Nanobody variants against an Aliiroseovarius YbjN domain-containing protein

Target, the YbjN domain-containing protein (possibly one domain of it): MKSFLFSGALALSMMGGHAATAQQVKASEPASVLAYFEDLGAPAKLVEDSVGDPSVEVQYYGTSMVVFFYGCRNNTNCNSLQFFAAYTAESEITLEGLNDWNAAQRYGRAYRAEDGRKMLEYDIYTGQDGVSMADFDEVFDIWTEVVESFEDALS

Starting binder, a 123-residue nanobody: QLQLVESGGGLVQAGGSLRLSCTASGFTNTMGWFRQGPGKEREFVASILWRDGSTYYADSVKGRFTISRDNAKNTLYLQMNSLKSEDTAVYYCAARRGVSAYYIRDVTSYLYWGKGTRVTVSS

Structure prediction before any mutation:
Amino acid sequence: MKSFLFSGALALSMMGGHAATAQQVKASEPASVLAYFEDLGAPAKLVEDSVGDPSVEVQYYGTSMVVFFYGCRNNTNCNSLQFFAAYTAESEITLEGLNDWNAAQRYGRAYRAEDGRKMLEYDIYTGQDGVSMADFDEVFDIWTEVVESFEDALS
Amino acid sequence: QLQLVESGGGLVQAGGSLRLSCTASGFTNTMGWFRQGPGKEREFVASILWRDGSTYYADSVKGRFTISRDNAKNTLYLQMNSLKSEDTAVYYCAARRGVSAYYIRDVTSYLYWGKGTRVTVSS
Repeated sequence: MKSFLFSGALALSMMGGHAATAQQVKASEPASVLAYFEDLGAPAKLVEDSVGDPSVEVQYYGTSMVVFFYGCRNNTNCNSLQFFAAYTAESEITLEGLNDWNAAQRYGRAYRAEDGRKMLEYDIYTGQDGVSMADFDEVFDIWTEVVESFEDALS
Repeated sequence: QLQLVESGGGLVQAGGSLRLSCTASGFTNTMGWFRQGPGKEREFVASILWRDGSTYYADSVKGRFTISRDNAKNTLYLQMNSLKSEDTAVYYCAARRGVSAYYIRDVTSYLYWGKGTRVTVSS
């Protein structure tokens, strides 16, 4: 009698382009925000801000930026993010110039801090469900455009 | 400041091949190649997203040119095969801050540029 050989074929399910990483970006999961920038290849680190909330420091095209976390409970379970950049007090932009820039923008906001530095901020809500990687790429593109516009206004 | 330095240009016969390189002095994401032929505007050739390696090509070079990168060396490549006389141009390496595929073909969205390397295709 011949021995019956059966092929134990491994059924390899090829994950589509959508399955390479199934990550959502959530303010409630600070590691997901860090991972976004690590996936991007940007030097980034997860730290605490001055009140103990999470934040992510990022170096991007030679520019330092911070992603602050807001809407936190006991320094955890945050629901929103703020992209942040600070500029030296030495810029000569006036408060009227800042007002004009703010009025001409759909996204982001700028103001002069008490110490004379100029602050640039862009807040987003990630909620409980988070934001897909593809949608967060668009969020981040908006931030890079806001930064470029403001740096041009400061020059 | 981010610096981009191209190399590998030269004279090549039609039907030949050439490989361009671009070394970046720091982190980059979306990078691309543009070219400017004699009497022409600078035009898109190819781009690659540093993060995930997605590639994009102008129709005129699709199937002949291959963009790639070496993350360990911060170096972008353009392999150019089946070269034609109309490929004669100064080739520029460029980078933009944006991370999505939006505007990757738009020369005005790129803020960082190399000085270019000349490619001449003789027939």

Numbering runs sequentially along each chain and follows no antibody scheme. All structures and binding outcomes here come from computational prediction, and none is measured.

On the target, the site includes an acidic helical stretch carrying D137, E138, D141, E148 and E151, nonpolar surface around L40 and F140, and the tyrosines Y60 and Y61. In the starting model, binder R51 and R97 form salt bridges to the acidic stretch, while V99 and S100 hydrogen-bond to it. Binder L2, N29, R97 and Y112 gather around target Y61, which sits in a loop. Each variant is built on the baseline, meaning the best design so far, and compared with it.

V99K replaces a valine in the binder's third variable loop that rests against target L40, D137 and F140 and makes a backbone hydrogen bond to D141. Compared with the baseline, the binder carrying V99K shows a predicted loss of affinity. No reliable bound arrangement emerges. Despite the acids nearby, a long, charged side chain probably suits this largely nonpolar spot poorly.

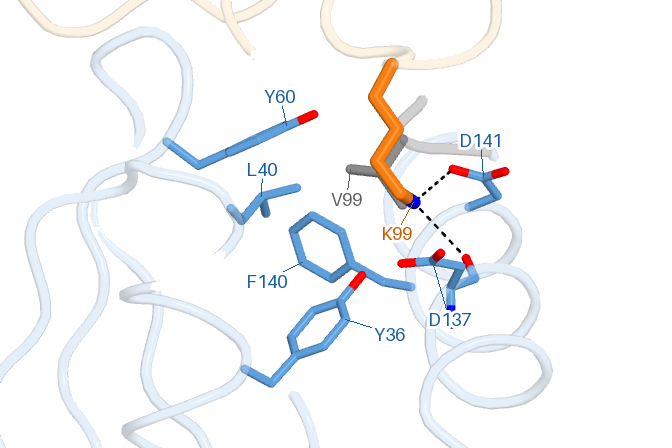
V99K near target L40, D137 and F140, with the old side chain gray, the new one orange and target residues blue. These views use one predicted model apiece and draw its polar contacts as dashes; the text follows the consensus of the predictions, so the two can differ.

V99Y puts an aromatic ring in place of the same valine, beside target L40 and F140. This variant may well bind less tightly than the baseline, according to the prediction. Its placement is uncertain, but tyrosine may be too large for the space that valine fills.

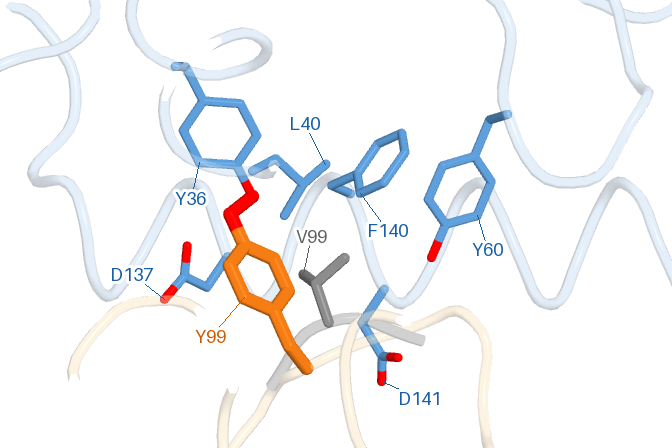
V99Y with target Y36, L40, Y60 and F140.

V99A+S109R shortens that valine and also replaces binder S109, which has no steady target contact. The predicted effect on binding is about neutral, and neither replacement is kept. A99 retains the backbone bond to target D141 but loses the packing, while R109 lies against target E145 and forms a salt bridge with it. A loss and a gain may cancel, although neither is tested separately.

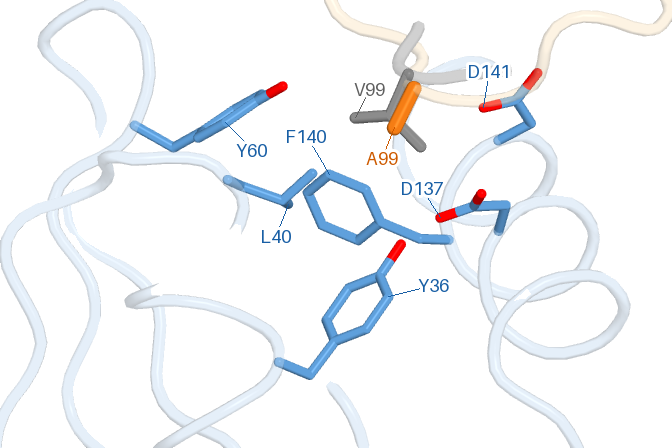
V99A with target L40, F140 and D141.

R51H+Y112M changes two binder residues: the arginine paired with target D137 and a tyrosine that leans on target Y61. Against the baseline, the pair likely loses on predicted binding. The model gives no dependable new contacts. Histidine is shorter than arginine and mostly uncharged, and methionine lacks a ring, so either could be responsible.

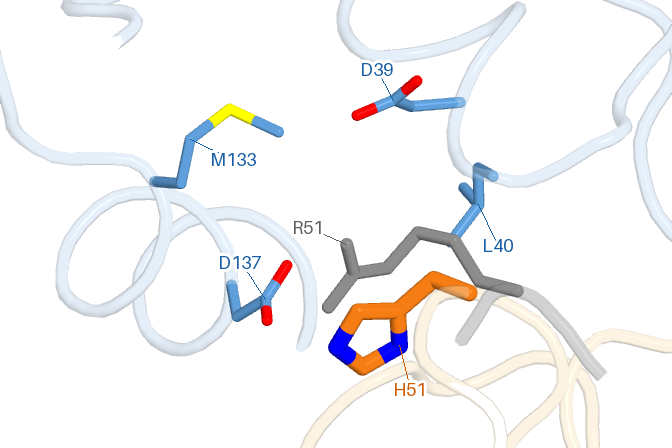
R51H overlaid on the baseline pose, near target M133 and D137.

R51E reverses the charge on the binder's side of the salt bridge to target D137. Relative to the baseline, this binder shows a loss of computed affinity. It has no well-defined pose, and repulsion between the new glutamate and D137 is a plausible cause.

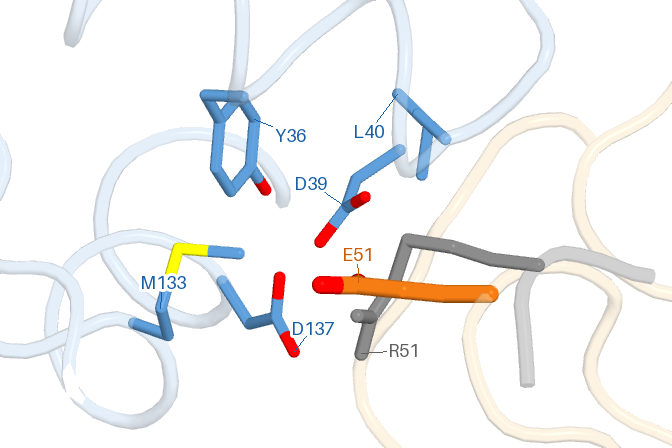
R51E overlaid on the baseline pose, with target D39, L40, M133 and D137.

R51Y exchanges the same partner of target D137 for a neutral aromatic residue. Taken alone, R51Y is predicted to bind less tightly than the baseline. Its contacts cannot be assigned with confidence. Since a neutral replacement also costs something, the positive charge or reach of arginine probably matters.

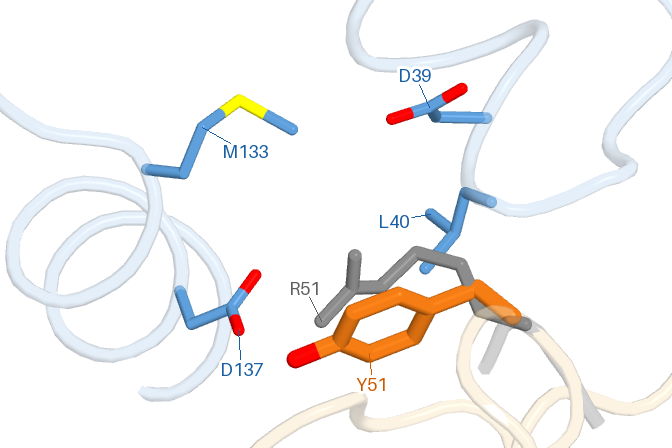
R51Y superimposed on the baseline pose, beside target L40, M133 and D137.

F27Y adds a hydroxyl to a ring in the binder's first variable loop, which lies against target L40, G41, A42, P43 and Y60. The computed effect is favorable for binding. Y27 hydrogen-bonds to the backbone of target L40 and contacts G41, Y60 and Y61. The hydroxyl seems to add a polar anchor while preserving aromatic packing. F27Y joins the baseline.

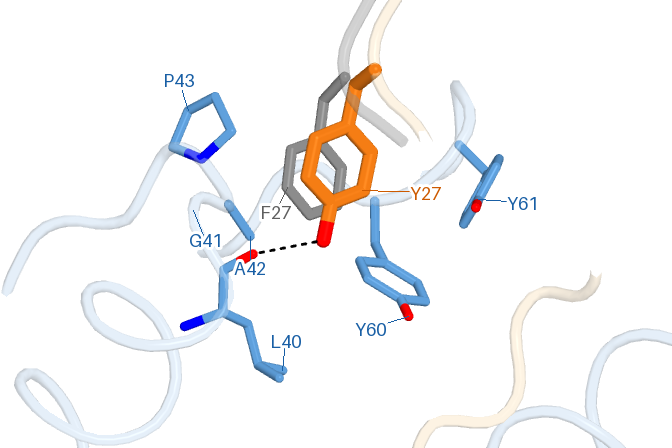
F27Y with target L40, G41, Y60 and Y61.

S100E replaces a binder serine that, in this baseline, touches target D137 and bonds to D141 through both side chain and backbone. Against the baseline, S100E likely loses by a wide margin on predicted binding. No trustworthy pose results. Glutamate removes a hydrogen-bond donor and brings negative charge close to target D137, E138 and D141, which probably repel it.

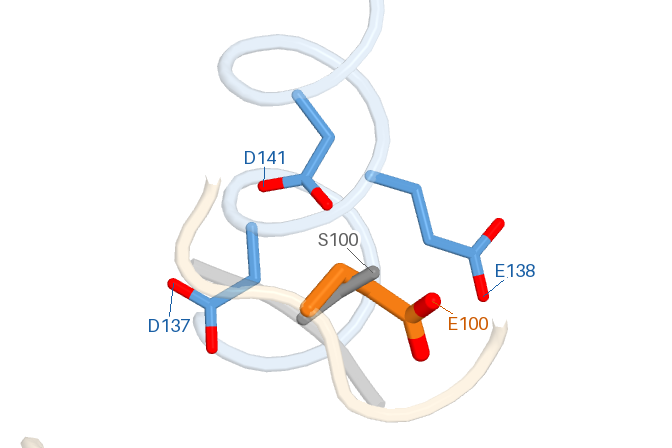
S100E beside target D137, E138 and D141.

T28P alters a first-loop threonine of the binder that only grazes target Y61. Compared with the baseline, the binder carrying T28P shows a large predicted loss of affinity. The complex is not confidently modelled, and so slight a contact does not explain the loss. Proline may distort the backbone that positions the neighboring Y27 and N29.

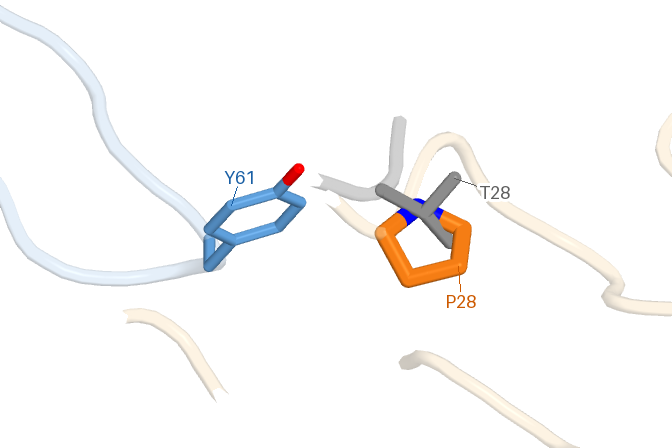
T28P next to target Y61.

N29G+R51W replaces binder N29, which touches target Y61 and makes a backbone bond to it, and binder R51, which now rests on target M133 as well as pairing with D137. Taken together, the replacements are expected to give much weaker binding than the baseline. No reliable contacts can be read. Losing arginine fits the other results at position 51, but glycine could also loosen the first loop, and their shares are unknown.

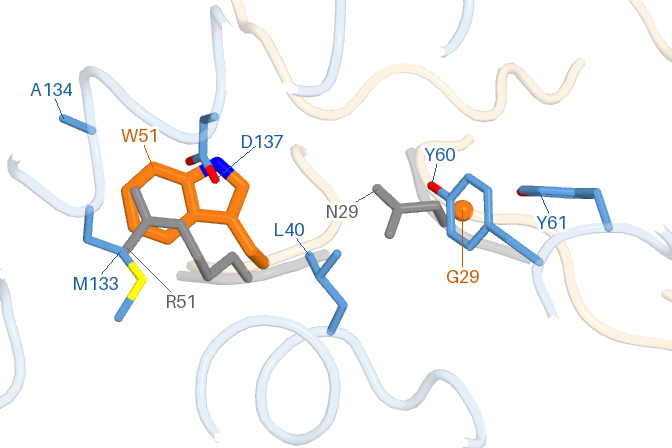
N29G+R51W overlaid on the baseline pose, with target Y60, Y61, M133 and D137.

Y27F+L111S removes the binder hydroxyl that bonds to target L40 and replaces a leucine lying against target E148. The modelled effect on binding is roughly neutral, so the baseline keeps Y27 and L111. F27 contacts target G41, A42, Y60 and Y61 without the hydrogen bond, while S111 gains one to E148. The new polar contact may make up for the one given away.

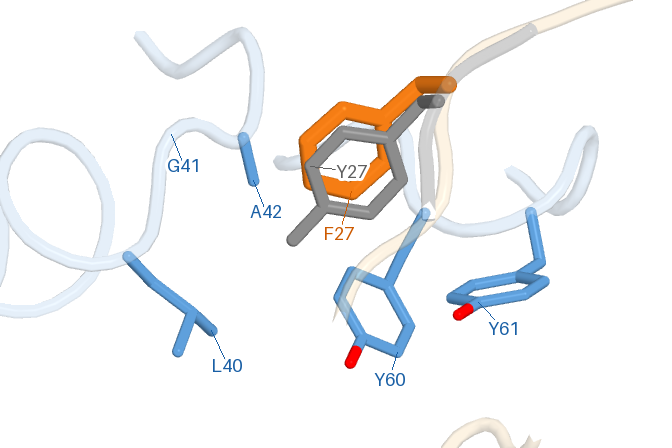
Y27F with target L40, G41, A42, Y60 and Y61.

G98L adds a side chain to a third-loop glycine of the binder in light contact with target D141 and T144. Against the baseline, G98L likely loses heavily on computed binding. The model cannot place this variant with confidence. The loop passes close to the target helix here, so leucine may not fit, or may disfavor a backbone shape that glycine allows.

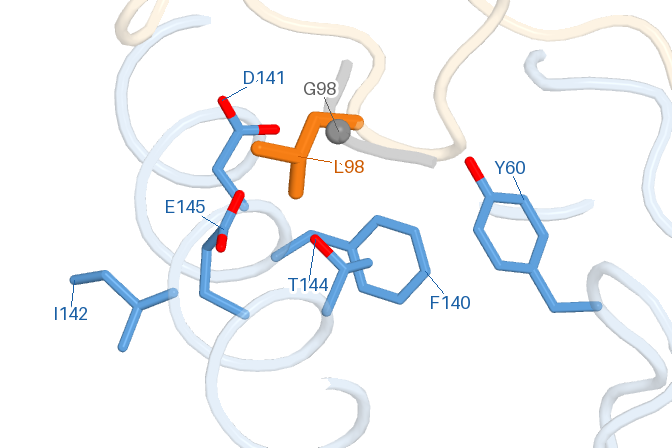
G98L superimposed on the baseline pose, near target F140, D141, T144 and E145.

R96H replaces a binder arginine that makes a backbone bond to target Y61 and, in this baseline, a salt bridge to D141. In comparison, the binder carrying R96H shows a large drop in predicted affinity. Its bound position is unresolved. Lost charge may contribute, as may a change in how the third loop is supported.

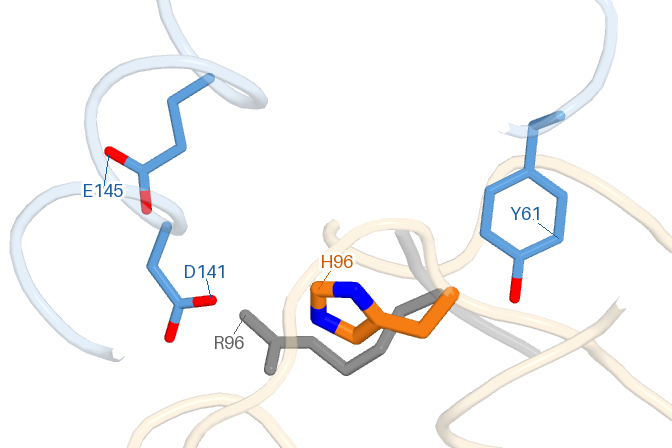
R96H with target Y61, D141 and E145.

L111F enlarges the binder leucine that rests on target E148. By prediction, this variant may well bind less tightly than the baseline. No dependable pose is found. A rigid nonpolar ring presumably adds bulk without giving the nearby carboxylates a good partner.

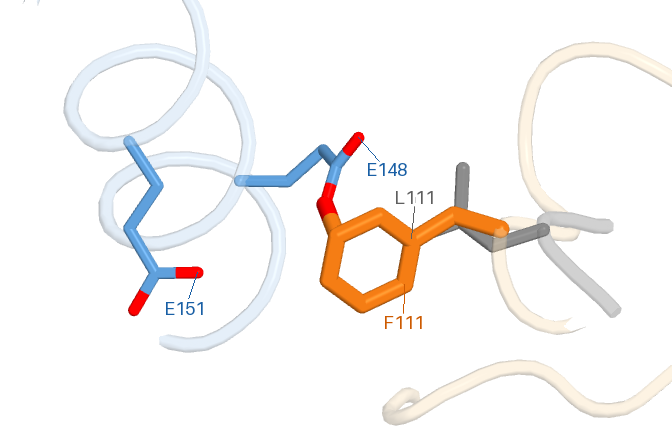
L111F near target E148 and E151.

V99N puts a polar amide in place of the binder valine nestled against target L40, D137 and F140. The predicted effect is strongly unfavorable for binding. The new contacts are uncertain. Asparagine is close to valine in size, which suggests that burying a polar group here is costly.

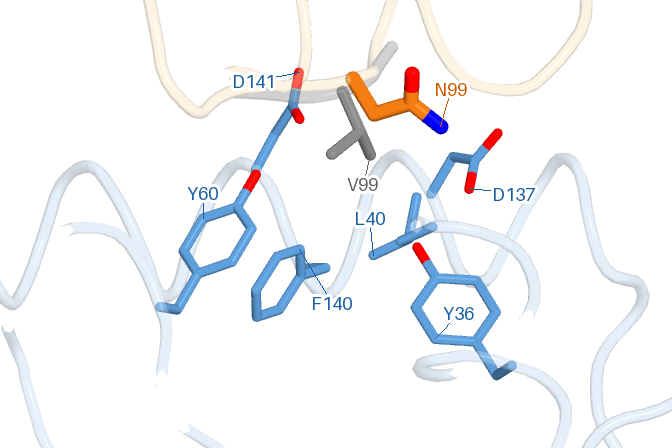
V99N overlaid on the baseline pose, with target L40, D137 and F140.

L111R replaces the binder leucine beside target E148 with a long, positively charged residue. Against the baseline, L111R likely wins on predicted binding. R111 still lies along E148 and also reaches target D152 to form a salt bridge. Flexibility and complementary charge probably let it succeed where phenylalanine does not. L111R is carried forward.

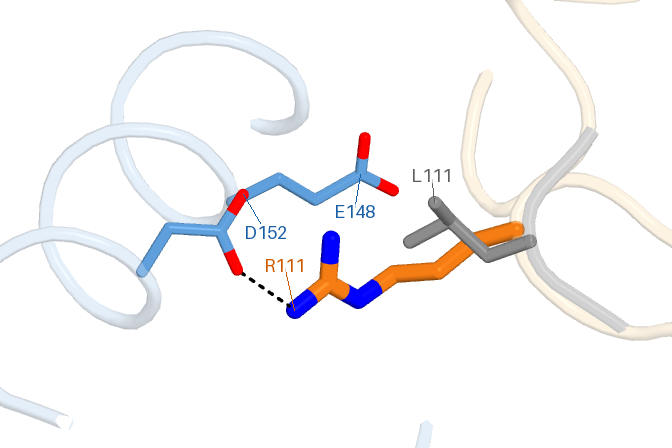
L111R with target E148 and D152.

D52Y+Y102S replaces binder D52, which has no steady target contact, and binder Y102, which just brushes target E138. Compared with the baseline, the binder carrying both shows a predicted gain in affinity, and both are kept. S102 hydrogen-bonds to E138, while Y52 makes no lasting contact. Elsewhere, binder N29 gains packing against target Y61, R111 adds a salt bridge to target E148, and R96 loses its bridge to target D141. The new bonds may help, as may removing a negative charge near an acidic surface, but neither replacement can be credited separately. The result also suggests that the D141 bridge is not the whole reason R96 matters.

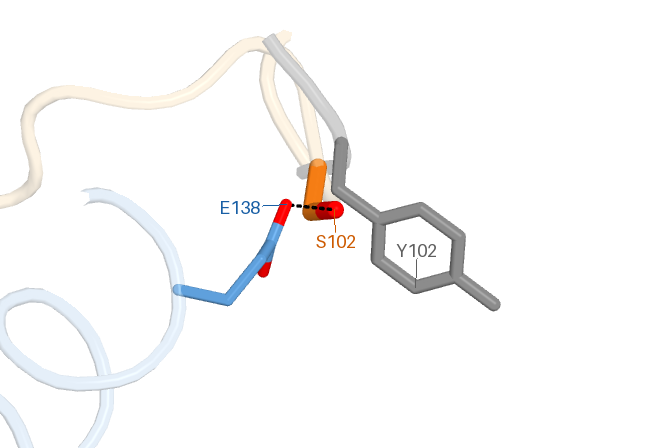
Y102S beside target E138.

The best design overall carries F27Y+D52Y+Y102S+L111R. It is predicted to bind far better than the start, and its interface is modelled with confidence.

Its sequence: QLQLVESGGGLVQAGGSLRLSCTASGYTNTMGWFRQGPGKEREFVASILWRYGSTYYADSVKGRFTISRDNAKNTLYLQMNSLKSEDTAVYYCAARRGVSASYIRDVTSYRYWGKGTRVTVSS

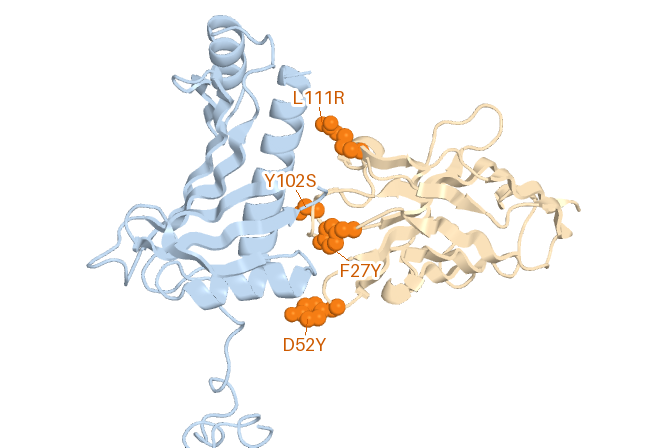
The whole complex, with the target pale blue, the binder pale orange and side chains that differ from the start shown as orange spheres.

The predictions favor a binder that meets the target's acidic stretch with arginines and small hydrogen-bond donors. Binder R51 pairs with target D137, R97 with E148 and E151, and R111 with E148 and D152. Binder S100 bonds to target E138 and D141, and S102 to E138. In the third loop, the preferred residues also include arginine at 96, glycine at 98 and a compact nonpolar side chain at 99, where valine fits against target L40 and F140.

Around target Y61, the modelled interface rests on binder L2, Y27, N29 and Y112, along with backbone bonds from R96 and R97 to target Y61 and Y60. Tyrosine is favored at 27, where it both packs and bonds to the target backbone, and binder W50 makes similar contacts with target D39, L40 and G41. The predictions argue against acidic residues at binder positions 51 and 100, other departures from arginine at 51, bulky or polar residues at 99, leucine at 98, histidine at 96, phenylalanine at 111 and proline at 28.